User: What is the target here, and what are we starting from?

Model: The target is a DUF4258 domain-containing protein from Hyphomicrobiales, or possibly one domain of it. The binder is an antibody Fv, with a heavy chain (HC) and a light chain (LC). Every structure and every verdict on binding below comes from computer prediction; no assay has measured any of it. Residues are numbered sequentially along each chain.

Target sequence: MRKPLHFTLHAEPVMSERQLQRAWIERPVYEPEWREADPSGPPKERRYRRLPECDGRIVRVICLETETAIRIITAFLDRKARMPQ
Starting design, the first reference: VH: DVQLQESGPSLVKPSQTLSLTCSVTGDSISSKYWSWIRKFPGNRLEYMGYVDKKGNAYYNPSLKSRISITRDTSKNQYYLDLNSVTTEDTATYYCANHNSSYWGQGTLVTVSA VL: DIVLTQSPATLSVTPGNSVSLSCRASQSIFFILHWYQQKSHESPRLLIKYDSESASGIPSRFSGSGSGTDFTLSINSVETEDFGMYFCQQLNQNPHTFGGGTKLEIK

Here is the predicted structure of the unmutated complex.
Amino acid sequence: MRKPLHFTLHAEPVMSERQLQRAWIERPVYEPEWREADPSGPPKERRYRRLPECDGRIVRVICLETETAIRIITAFLDRKARMPQ
Amino acid sequence: DVQLQESGPSLVKPSQTLSLTCSVTGDSISSKYWSWIRKFPGNRLEYMGYVDKKGNAYYNPSLKSRISITRDTSKNQYYLDLNSVTTEDTATYYCANHNSSYWGQGTLVTVSA
Amino acid sequence: DIVLTQSPATLSVTPGNSVSLSCRASQSIFFILHWYQQKSHESPRLLIKYDSESASGIPSRFSGSGSGTDFTLSINSVETEDFGMYFCQQLNQNPHTFGGGTKLEIK
Repeated sequence: MRKPLHFTLHAEPVMSERQLQRAWIERPVYEPEWREADPSGPPKERRYRRLPECDGRIVRVICLETETAIRIITAFLDRKARMPQ
Repeated sequence: DVQLQESGPSLVKPSQTLSLTCSVTGDSISSKYWSWIRKFPGNRLEYMGYVDKKGNAYYNPSLKSRISITRDTSKNQYYLDLNSVTTEDTATYYCANHNSSYWGQGTLVTVSA
Repeated sequence: DIVLTQSPATLSVTPGNSVSLSCRASQSIFFILHWYQQKSHESPRLLIKYDSESASGIPSRFSGSGSGTDFTLSINSVETEDFGMYFCQQLNQNPHTFGGGTKLEIK
């Protein structure tokens, strides 16, 4: 079963300003190409995926997974991200 | 269920190293993050640090040069070493899982000459 | 470090009445805040995780709300076993700091 995504009050305005569709957030969250701990430490993490919908650019989603949901904190196109070997 | 239990000395002299053990049952320490937290007289809580799934540690900068958190996965234990203690390190020490849903019972460590 | 300011320091209440405890962060921690209860001679007990999610086995009279910098723990119809210390903790940024606590005592 897929956990529901809950967008924070912070995430909604950011996504609107950056013109990020929810589908572009959902794919990295559910089907990340890679993930790593956020530099601020657990429980936050970063999930990444290259998306054809975004001209092959990489979307980074900062999120926190609880027992009941995956909470979306913010997202953006990450021009510096590089898939680990 | 997951259970954590602290063990170690209750009295440590100034300038010595405080060494504590947390024994974990009901979960593997290699699969989670595990923390040390202390409570000073006067009800102030201080987050000391954690050890991650790979055995790497994060330390509160306030303790950086004095603290070490390590683990032994074969014994399912993790450890606190606090060097060069002073009376200001007198506190109740707790081990806890990282999201702090499980806590040990706490052990009072007094630093006194 | 992120500073959590809890208020009031002491809150006196008659059993049966409802109370709200405040935790204010020095910068946004989004929703990444836990609430704990600690009674005398006991370890802290997780009440609320991630602002508003009840921990396992916690009575429904406890609830959390807020976001960003302002967070509240509400206790509806306080019971005699609820008296003790209450702490908030942020987990948004290392070190995962705690608030100074609120003592809930009988009026």

User: Where does the starting design sit on the target?

Model: In the model, it covers a loop around the target's Ser40 to Lys44 and a neighboring patch that includes Thr8, Leu64, Thr66, Glu67, Arg71 and Ile73. HC Tyr33, Tyr50 and His98 all pack on the target's Pro42. The LC does the rest: Phe30, Phe31, Ile32 and Tyr50 supply nonpolar contact, Lys49 and Glu53 pair with charged target residues, and Leu91, Asn92, Asn94 and His96 hold the Ser40–Lys44 loop.

User: If LC Tyr50Arg/Ser52Thr were made, both in CDR-L2, would you call the result a stronger or weaker binder?

Model: Weaker, and by a wide margin, in the prediction. Tyr50 packs on the target's Leu64 and Thr66, while Ser52 only grazes Arg71. The model no longer places the variant with confidence, so its new contacts can't be read. A likely factor is that Arg50 brings positive charge close to the target's Arg71, though the pair isn't separated. The reference stays.

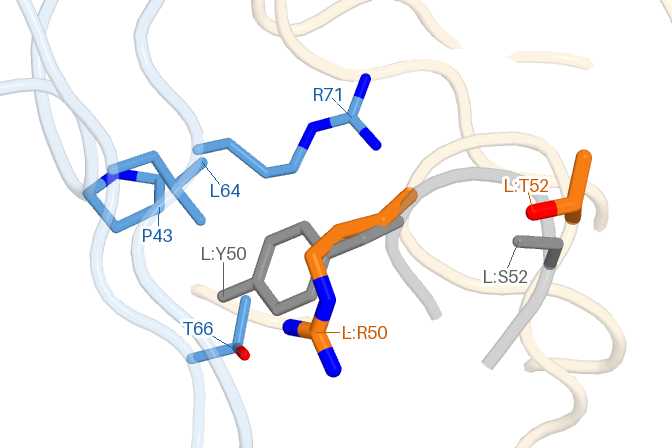
LC Tyr50Arg/Ser52Thr near the target's Pro43, Leu64, Thr66 and Arg71, with the old side chains in gray, the new ones in orange and the target's residues in blue. Here and below, any dashes link polar atoms that lie close in one sampled model; the discussion ignores those that don't recur across predictions.

User: Say whether LC Phe31Leu/His96Glu raises binding. One is in CDR-L1, the other in CDR-L3.

Model: It doesn't; it lowers predicted binding greatly. In the reference, Phe31 packs on the target's Thr8, Leu64 and Arg71, and the His96 side chain hydrogen-bonds to the backbone of Pro42. With both changed, the placement becomes unreliable. Leucine lacks the aromatic ring and glutamate adds negative charge; either could contribute, and nothing here tells them apart. The reference is unchanged.

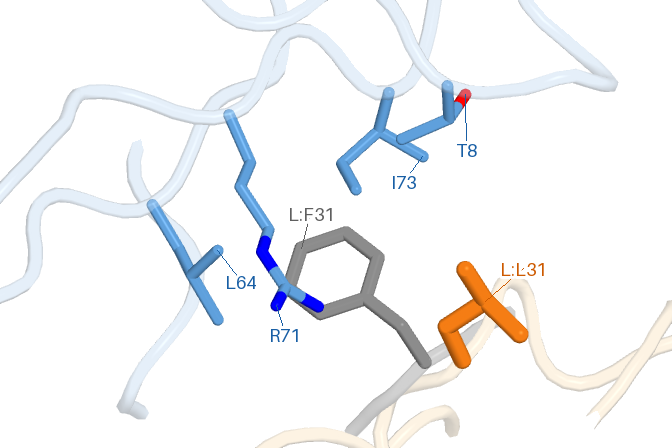
LC Phe31Leu beside the target's Thr8, Leu64, Arg71 and Ile73.

User: Does the HC Tyr33Arg/Tyr50Val variant represent an improvement in binding to the target?

Model: No; predicted binding is neither better nor worse. Arg33 still packs on the target's Pro42, while the smaller Val50 scarcely reaches it. HC Tyr58 moves in on Gly41 and Pro42, which may compensate, even as LC Ile32 loses Pro43. With no gain, the mutations aren't carried forward.

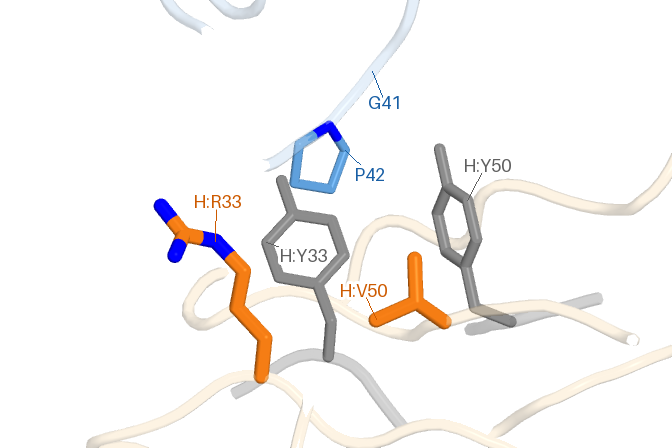
HC Tyr33Arg/Tyr50Val around the target's Gly41 and Pro42.

User: HC Tyr50Trp/LC Phe31Leu/LC Gln93Ile: keep or toss, binding-wise?

Model: Toss; binding is predicted to worsen sharply. The reference has HC Tyr50 on the target's Pro42, LC Phe31 on Thr8, Leu64 and Arg71, and LC Gln93 just brushing Ser40. The variant has no dependable pose to compare. Phe31Leu again sits in a failing design, but two other mutations come with it, so the blame stays shared. The reference holds.

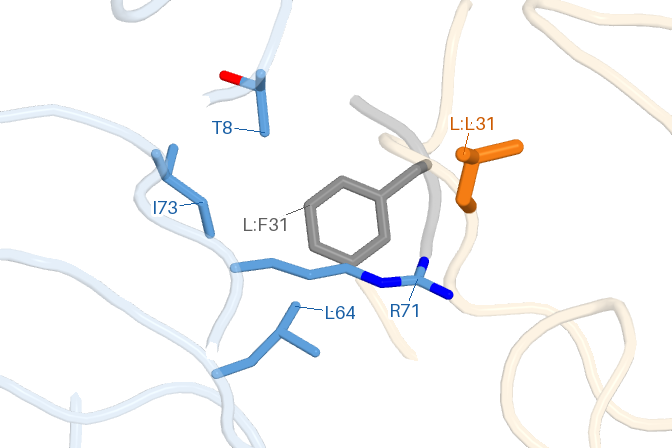
LC Phe31Leu beside the target's Thr8, Leu64, Arg71 and Ile73.

User: If LC Phe30Leu/Gln93Lys were made, would you call the result a stronger or weaker binder?

Model: Neither; it is predicted to be comparable to the reference. Leu30 packs on the target's His10 and Ile73 just as Phe30 does, so a nonpolar side chain without a ring seems to be enough there. Lys93, like Gln93, has only marginal contact with Ser40. The reference stays as it is.

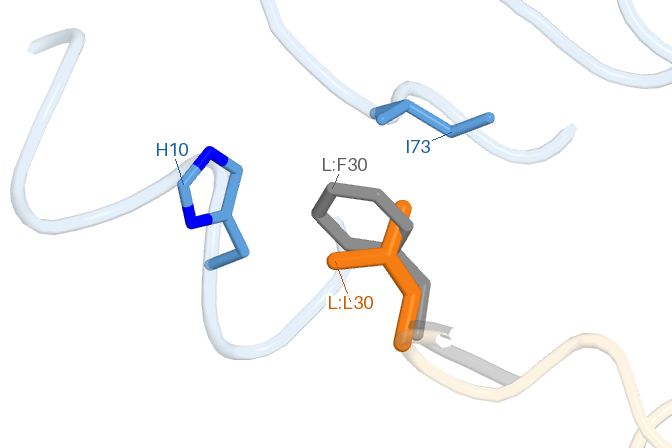
LC Phe30Leu against the target's His10 and Ile73.

User: Say whether LC Lys49His/Leu91Lys/His96Trp raises binding.

Model: It doesn't; a large loss is predicted. Three contacts are at stake: the Lys49 salt bridge with the target's Glu67, Leu91 packing on Pro43, and the His96 side chain's hydrogen bond to the Pro42 backbone. The variant's pose is too uncertain to show which of them survive. Leu91Lys puts a charge where a nonpolar side chain met a proline, a plausible but unisolated cause. The reference remains.

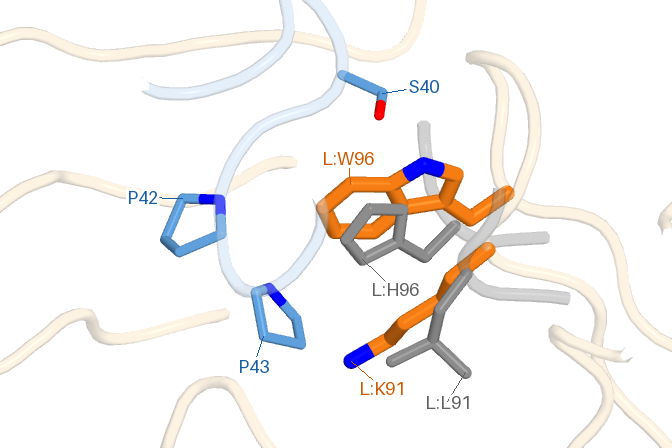
LC Leu91Lys and His96Trp near the target's Ser40, Pro42 and Pro43.

User: Does the LC Phe30Leu/Asn92Ile variant represent an improvement in binding to the target?

Model: No, a marked regression in the prediction. Asn92 makes a backbone hydrogen bond to the target's Ser40 and another hydrogen bond to Lys44; the variant has no trustworthy pose. Since Phe30Leu was tolerated alongside Gln93Lys, suspicion falls on Asn92Ile, whose nonpolar side chain can't hydrogen-bond to Lys44. That remains an inference. The reference is kept.

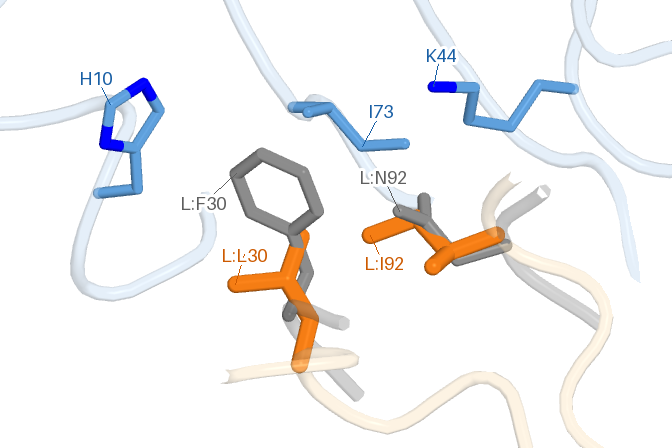
LC Phe30Leu/Asn92Ile near the target's His10, Lys44 and Ile73.

User: HC Lys53Pro/His98Leu, in CDR-H2 and CDR-H3: keep or toss, binding-wise?

Model: Keep; binding is predicted to improve. Residue 53 has no steady target contact before or after. Leu98 packs on the target's Pro42, as His98 did, and a nonpolar side chain plausibly suits a proline better. The contact list barely changes, though, so it can't divide the credit. Both mutations enter the new reference.

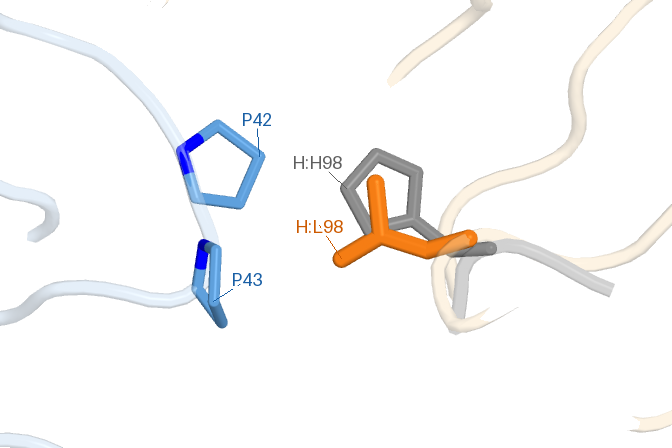
HC His98Leu against the target's Pro42 and Pro43.

User: If HC Leu98Phe/LC Tyr50Met were made on that reference, would you call the result a stronger or weaker binder?

Model: Weaker, by a large predicted margin. Yet the contacts look healthy: Phe98 stays on the target's Pro42, and Met50 keeps Leu64 and Thr66 while adding Pro43. The contacts don't explain the drop, and the two mutations can't be told apart. The reference keeps HC Leu98 and LC Tyr50.

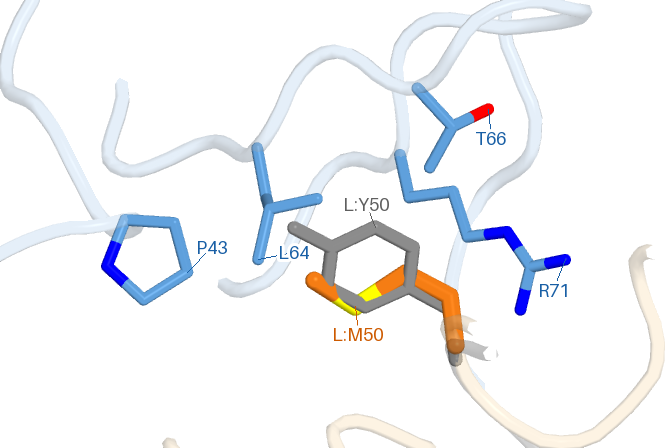
LC Tyr50Met near the target's Pro43, Leu64, Thr66 and Arg71.

User: Say whether HC Tyr50Leu/LC Phe31Asp raises binding.

Model: It doesn't; predicted binding is flat. HC Leu50 still packs on the target's Pro42. LC Asp31 gives up Phe31's packing on Thr8, Leu64, Arg71 and Ile73, but forms a salt bridge with Arg71. Opposite charges meeting there may offset the lost packing. Elsewhere, the LC Lys49 salt bridge with Glu67 and the LC Glu53 hydrogen bond to Thr66 disappear. The reference doesn't change.

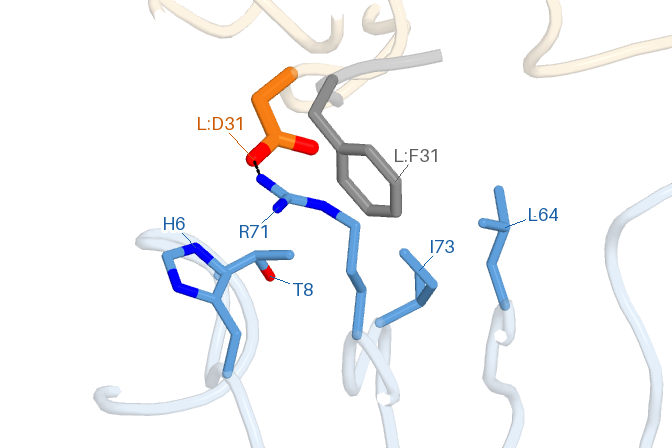
LC Phe31Asp near the target's His6, Thr8, Leu64, Arg71 and Ile73.

User: Does the HC Leu98Glu/LC Phe31Tyr/LC Leu91Gly variant represent an improvement in binding to the target?

Model: No, a severe regression is predicted. Before the change, HC Leu98 packs on the target's Pro42, LC Leu91 on Pro43, and LC Phe31 on its usual patch; afterward, no pose is reliable. Two nonpolar contacts with prolines are put at risk, one by a charge and one by removing the side chain. Tyr31 can't be judged separately. The reference stands.

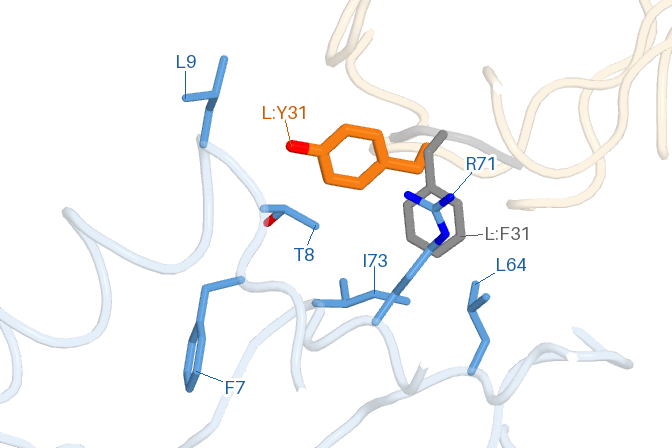
LC Phe31Tyr near the target's Phe7, Thr8, Leu9, Leu64, Arg71 and Ile73.

User: LC Phe31Leu/Asn92Gln: keep or toss, binding-wise?

Model: Toss; predicted binding worsens greatly. Phe31 packs on the target's Thr8, Leu64, Arg71 and Ile73, and Asn92 hydrogen-bonds to Lys44 through both backbone and side chain. The model loses its confident placement. Glutamine keeps the amide but is longer, so the fit may suffer, and Phe31Leu may matter as well. Neither mutation is adopted.

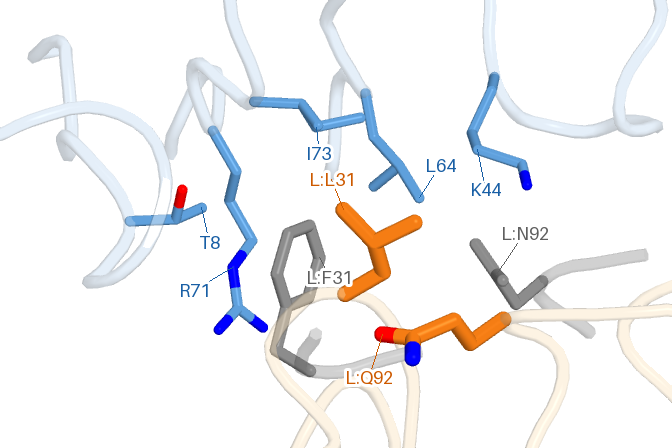
LC Phe31Leu/Asn92Gln near the target's Thr8, Lys44, Leu64, Arg71 and Ile73.

User: If HC Lys32Asp/LC Phe30Leu/LC Asp51Ala were made, would you call the result a stronger or weaker binder?

Model: Stronger, in the prediction. The contacts don't show why: HC residue 32 and LC residue 51 have no steady target contact either way, and LC Leu30 keeps the target's Ile73 but loses His10. LC Phe31 also loses Ile73, and LC Glu53 a hydrogen bond to Thr68. The gain belongs to the trio, and all three join the reference.

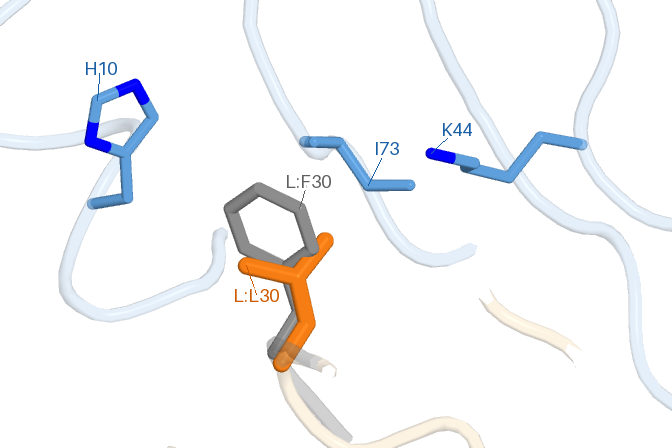
LC Phe30Leu near the target's His10, Lys44 and Ile73.

User: Say whether LC Phe31Gln/Ile32Lys raises binding. Both are in CDR-L1.

Model: It doesn't; it lowers predicted binding by a lot. Phe31 packs on the target's Thr8, Leu64 and Arg71, and Ile32 on Pro43, Lys44 and Leu64. The variant isn't confidently placed. Both mutations swap nonpolar side chains for polar ones, and Lys32 would bring positive charge near the target's Lys44, a likely but unproven problem. The reference is retained.

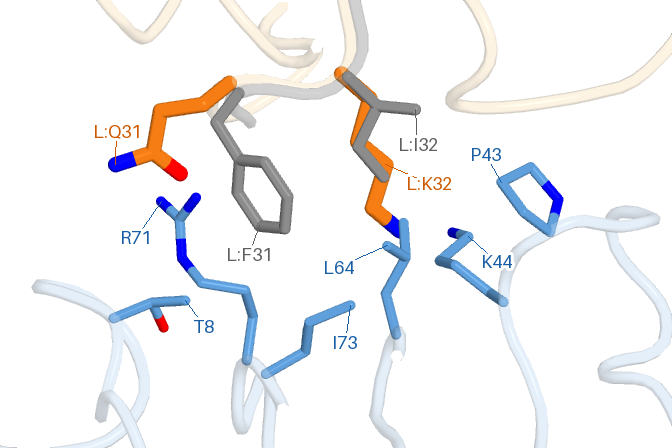
LC Phe31Gln/Ile32Lys, laid onto the earlier design's pose, near the target's Thr8, Pro43, Lys44, Leu64, Arg71 and Ile73.

User: Does the HC Tyr50Asp/LC Glu53Gly variant represent an improvement in binding to the target?

Model: No, a large regression in the prediction. HC Asp50 hardly meets the target's Pro42, where Tyr50 packed, although HC Tyr58 arrives there. LC Gly53 has no side chain to replace Glu53's packing and hydrogen bond to Thr66, and LC Ile32 loses Pro43. Lost contact on both chains probably contributes. The reference remains in place.

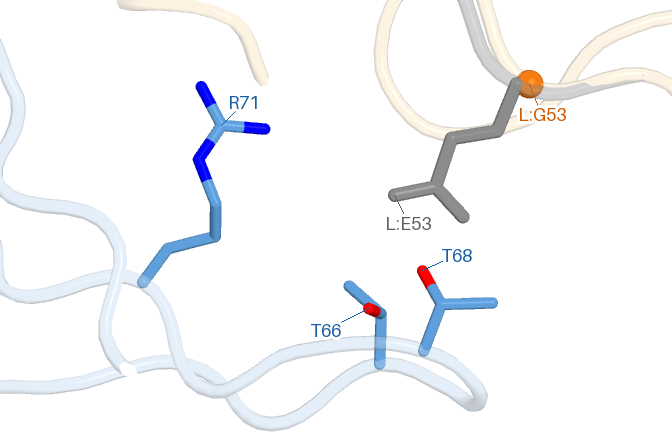
LC Glu53Gly near the target's Thr66, Thr68 and Arg71.

User: HC Tyr33Phe/HC Leu98Phe/LC Glu53Pro: keep or toss, binding-wise?

Model: Toss; binding is predicted to worsen sharply. HC Phe33 still packs on the target's Pro42, and HC Phe98 on Pro42 and Pro43, matching the side chains they replace. The visible loss is at LC residue 53, where proline makes no steady contact in place of Glu53's packing and hydrogen bond to Thr66. That may be the cause, but Leu98Phe also appeared in an earlier failure. The reference is unaltered.

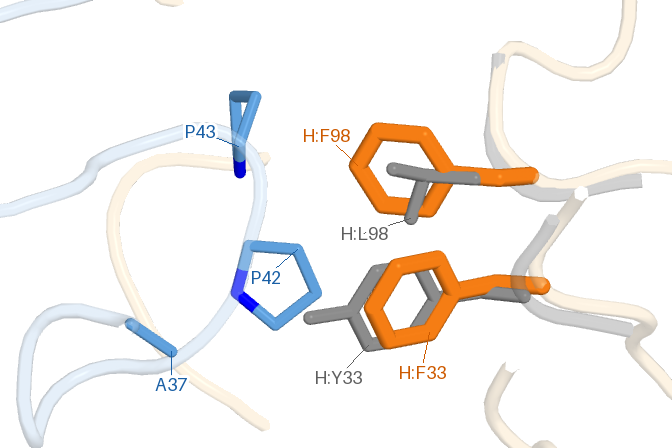
HC Tyr33Phe/Leu98Phe near the target's Ala37, Pro42 and Pro43.

User: If HC Tyr33Val/LC Phe31His were made, would you call the result a stronger or weaker binder?

Model: Weaker, again by a wide predicted margin. HC Val33 still packs on the target's Pro42. LC His31 gains a hydrogen bond to Arg71 and keeps packing on it, but drops Thr8 and Leu64. That lost nonpolar contact is a reasonable suspect, without being proof. The reference stays put.

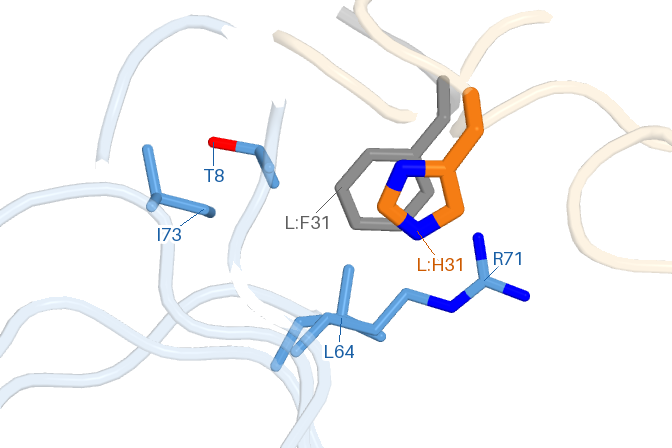
LC Phe31His near the target's Thr8, Leu64, Arg71 and Ile73.

User: So which design comes out on top?

Model: The reference carrying HC Lys32Asp/Lys53Pro/His98Leu and LC Phe30Leu/Asp51Ala. It is predicted to bind far better than the starting design, with moderate confidence in its modelled interface.

Best design: VH: DVQLQESGPSLVKPSQTLSLTCSVTGDSISSDYWSWIRKFPGNRLEYMGYVDPKGNAYYNPSLKSRISITRDTSKNQYYLDLNSVTTEDTATYYCANLNSSYWGQGTLVTVSA VL: DIVLTQSPATLSVTPGNSVSLSCRASQSILFILHWYQQKSHESPRLLIKYASESASGIPSRFSGSGSGTDFTLSINSVETEDFGMYFCQQLNQNPHTFGGGTKLEIK

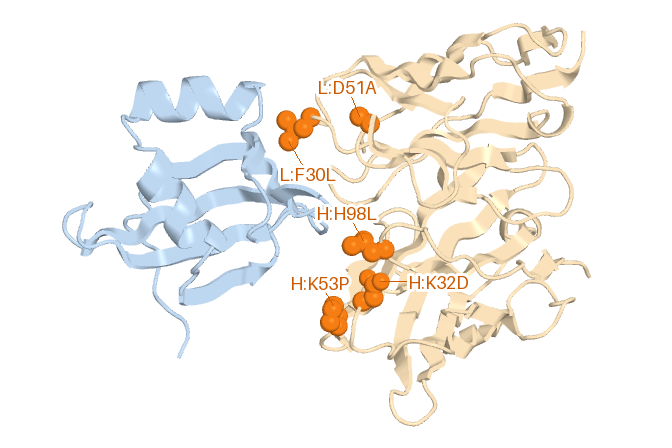
The whole final complex, with the target in pale blue, the binder in pale orange and the side chains that differ from the start as orange spheres.

User: What does this target want from a binder?

Model: The predictions favor nonpolar contact with the target's Pro42 and Pro43. HC Leu98 is the best choice seen; Phe and Glu there appear only in losing combinations. HC residue 50 tolerates Val or Leu, and HC residue 33 even Arg, so neither tyrosine looks indispensable.

On the LC, keep Phe31 against Thr8, Leu64 and Arg71. Leu, Tyr, Gln and His all appear in weaker designs, always with partners; Asp, with its salt bridge to Arg71, is the one tolerated alternative. Residue 30 accepts Leu. Tyr50, Ile32 and Leu91 are best left nonpolar or aromatic as they are, avoiding added positive charge, though even Tyr50Met sits in a losing pair.

Keep the hydrogen-bonding LC Asn92 and His96, since every replacement tried falls in a weaker design. LC Glu53 is also safer kept, but its hydrogen bond to Thr66 can vanish without a predicted loss, as can the Lys49 salt bridge with Glu67. Finally, the gains include mutations with no steady target contact, so a contact list alone is an incomplete guide.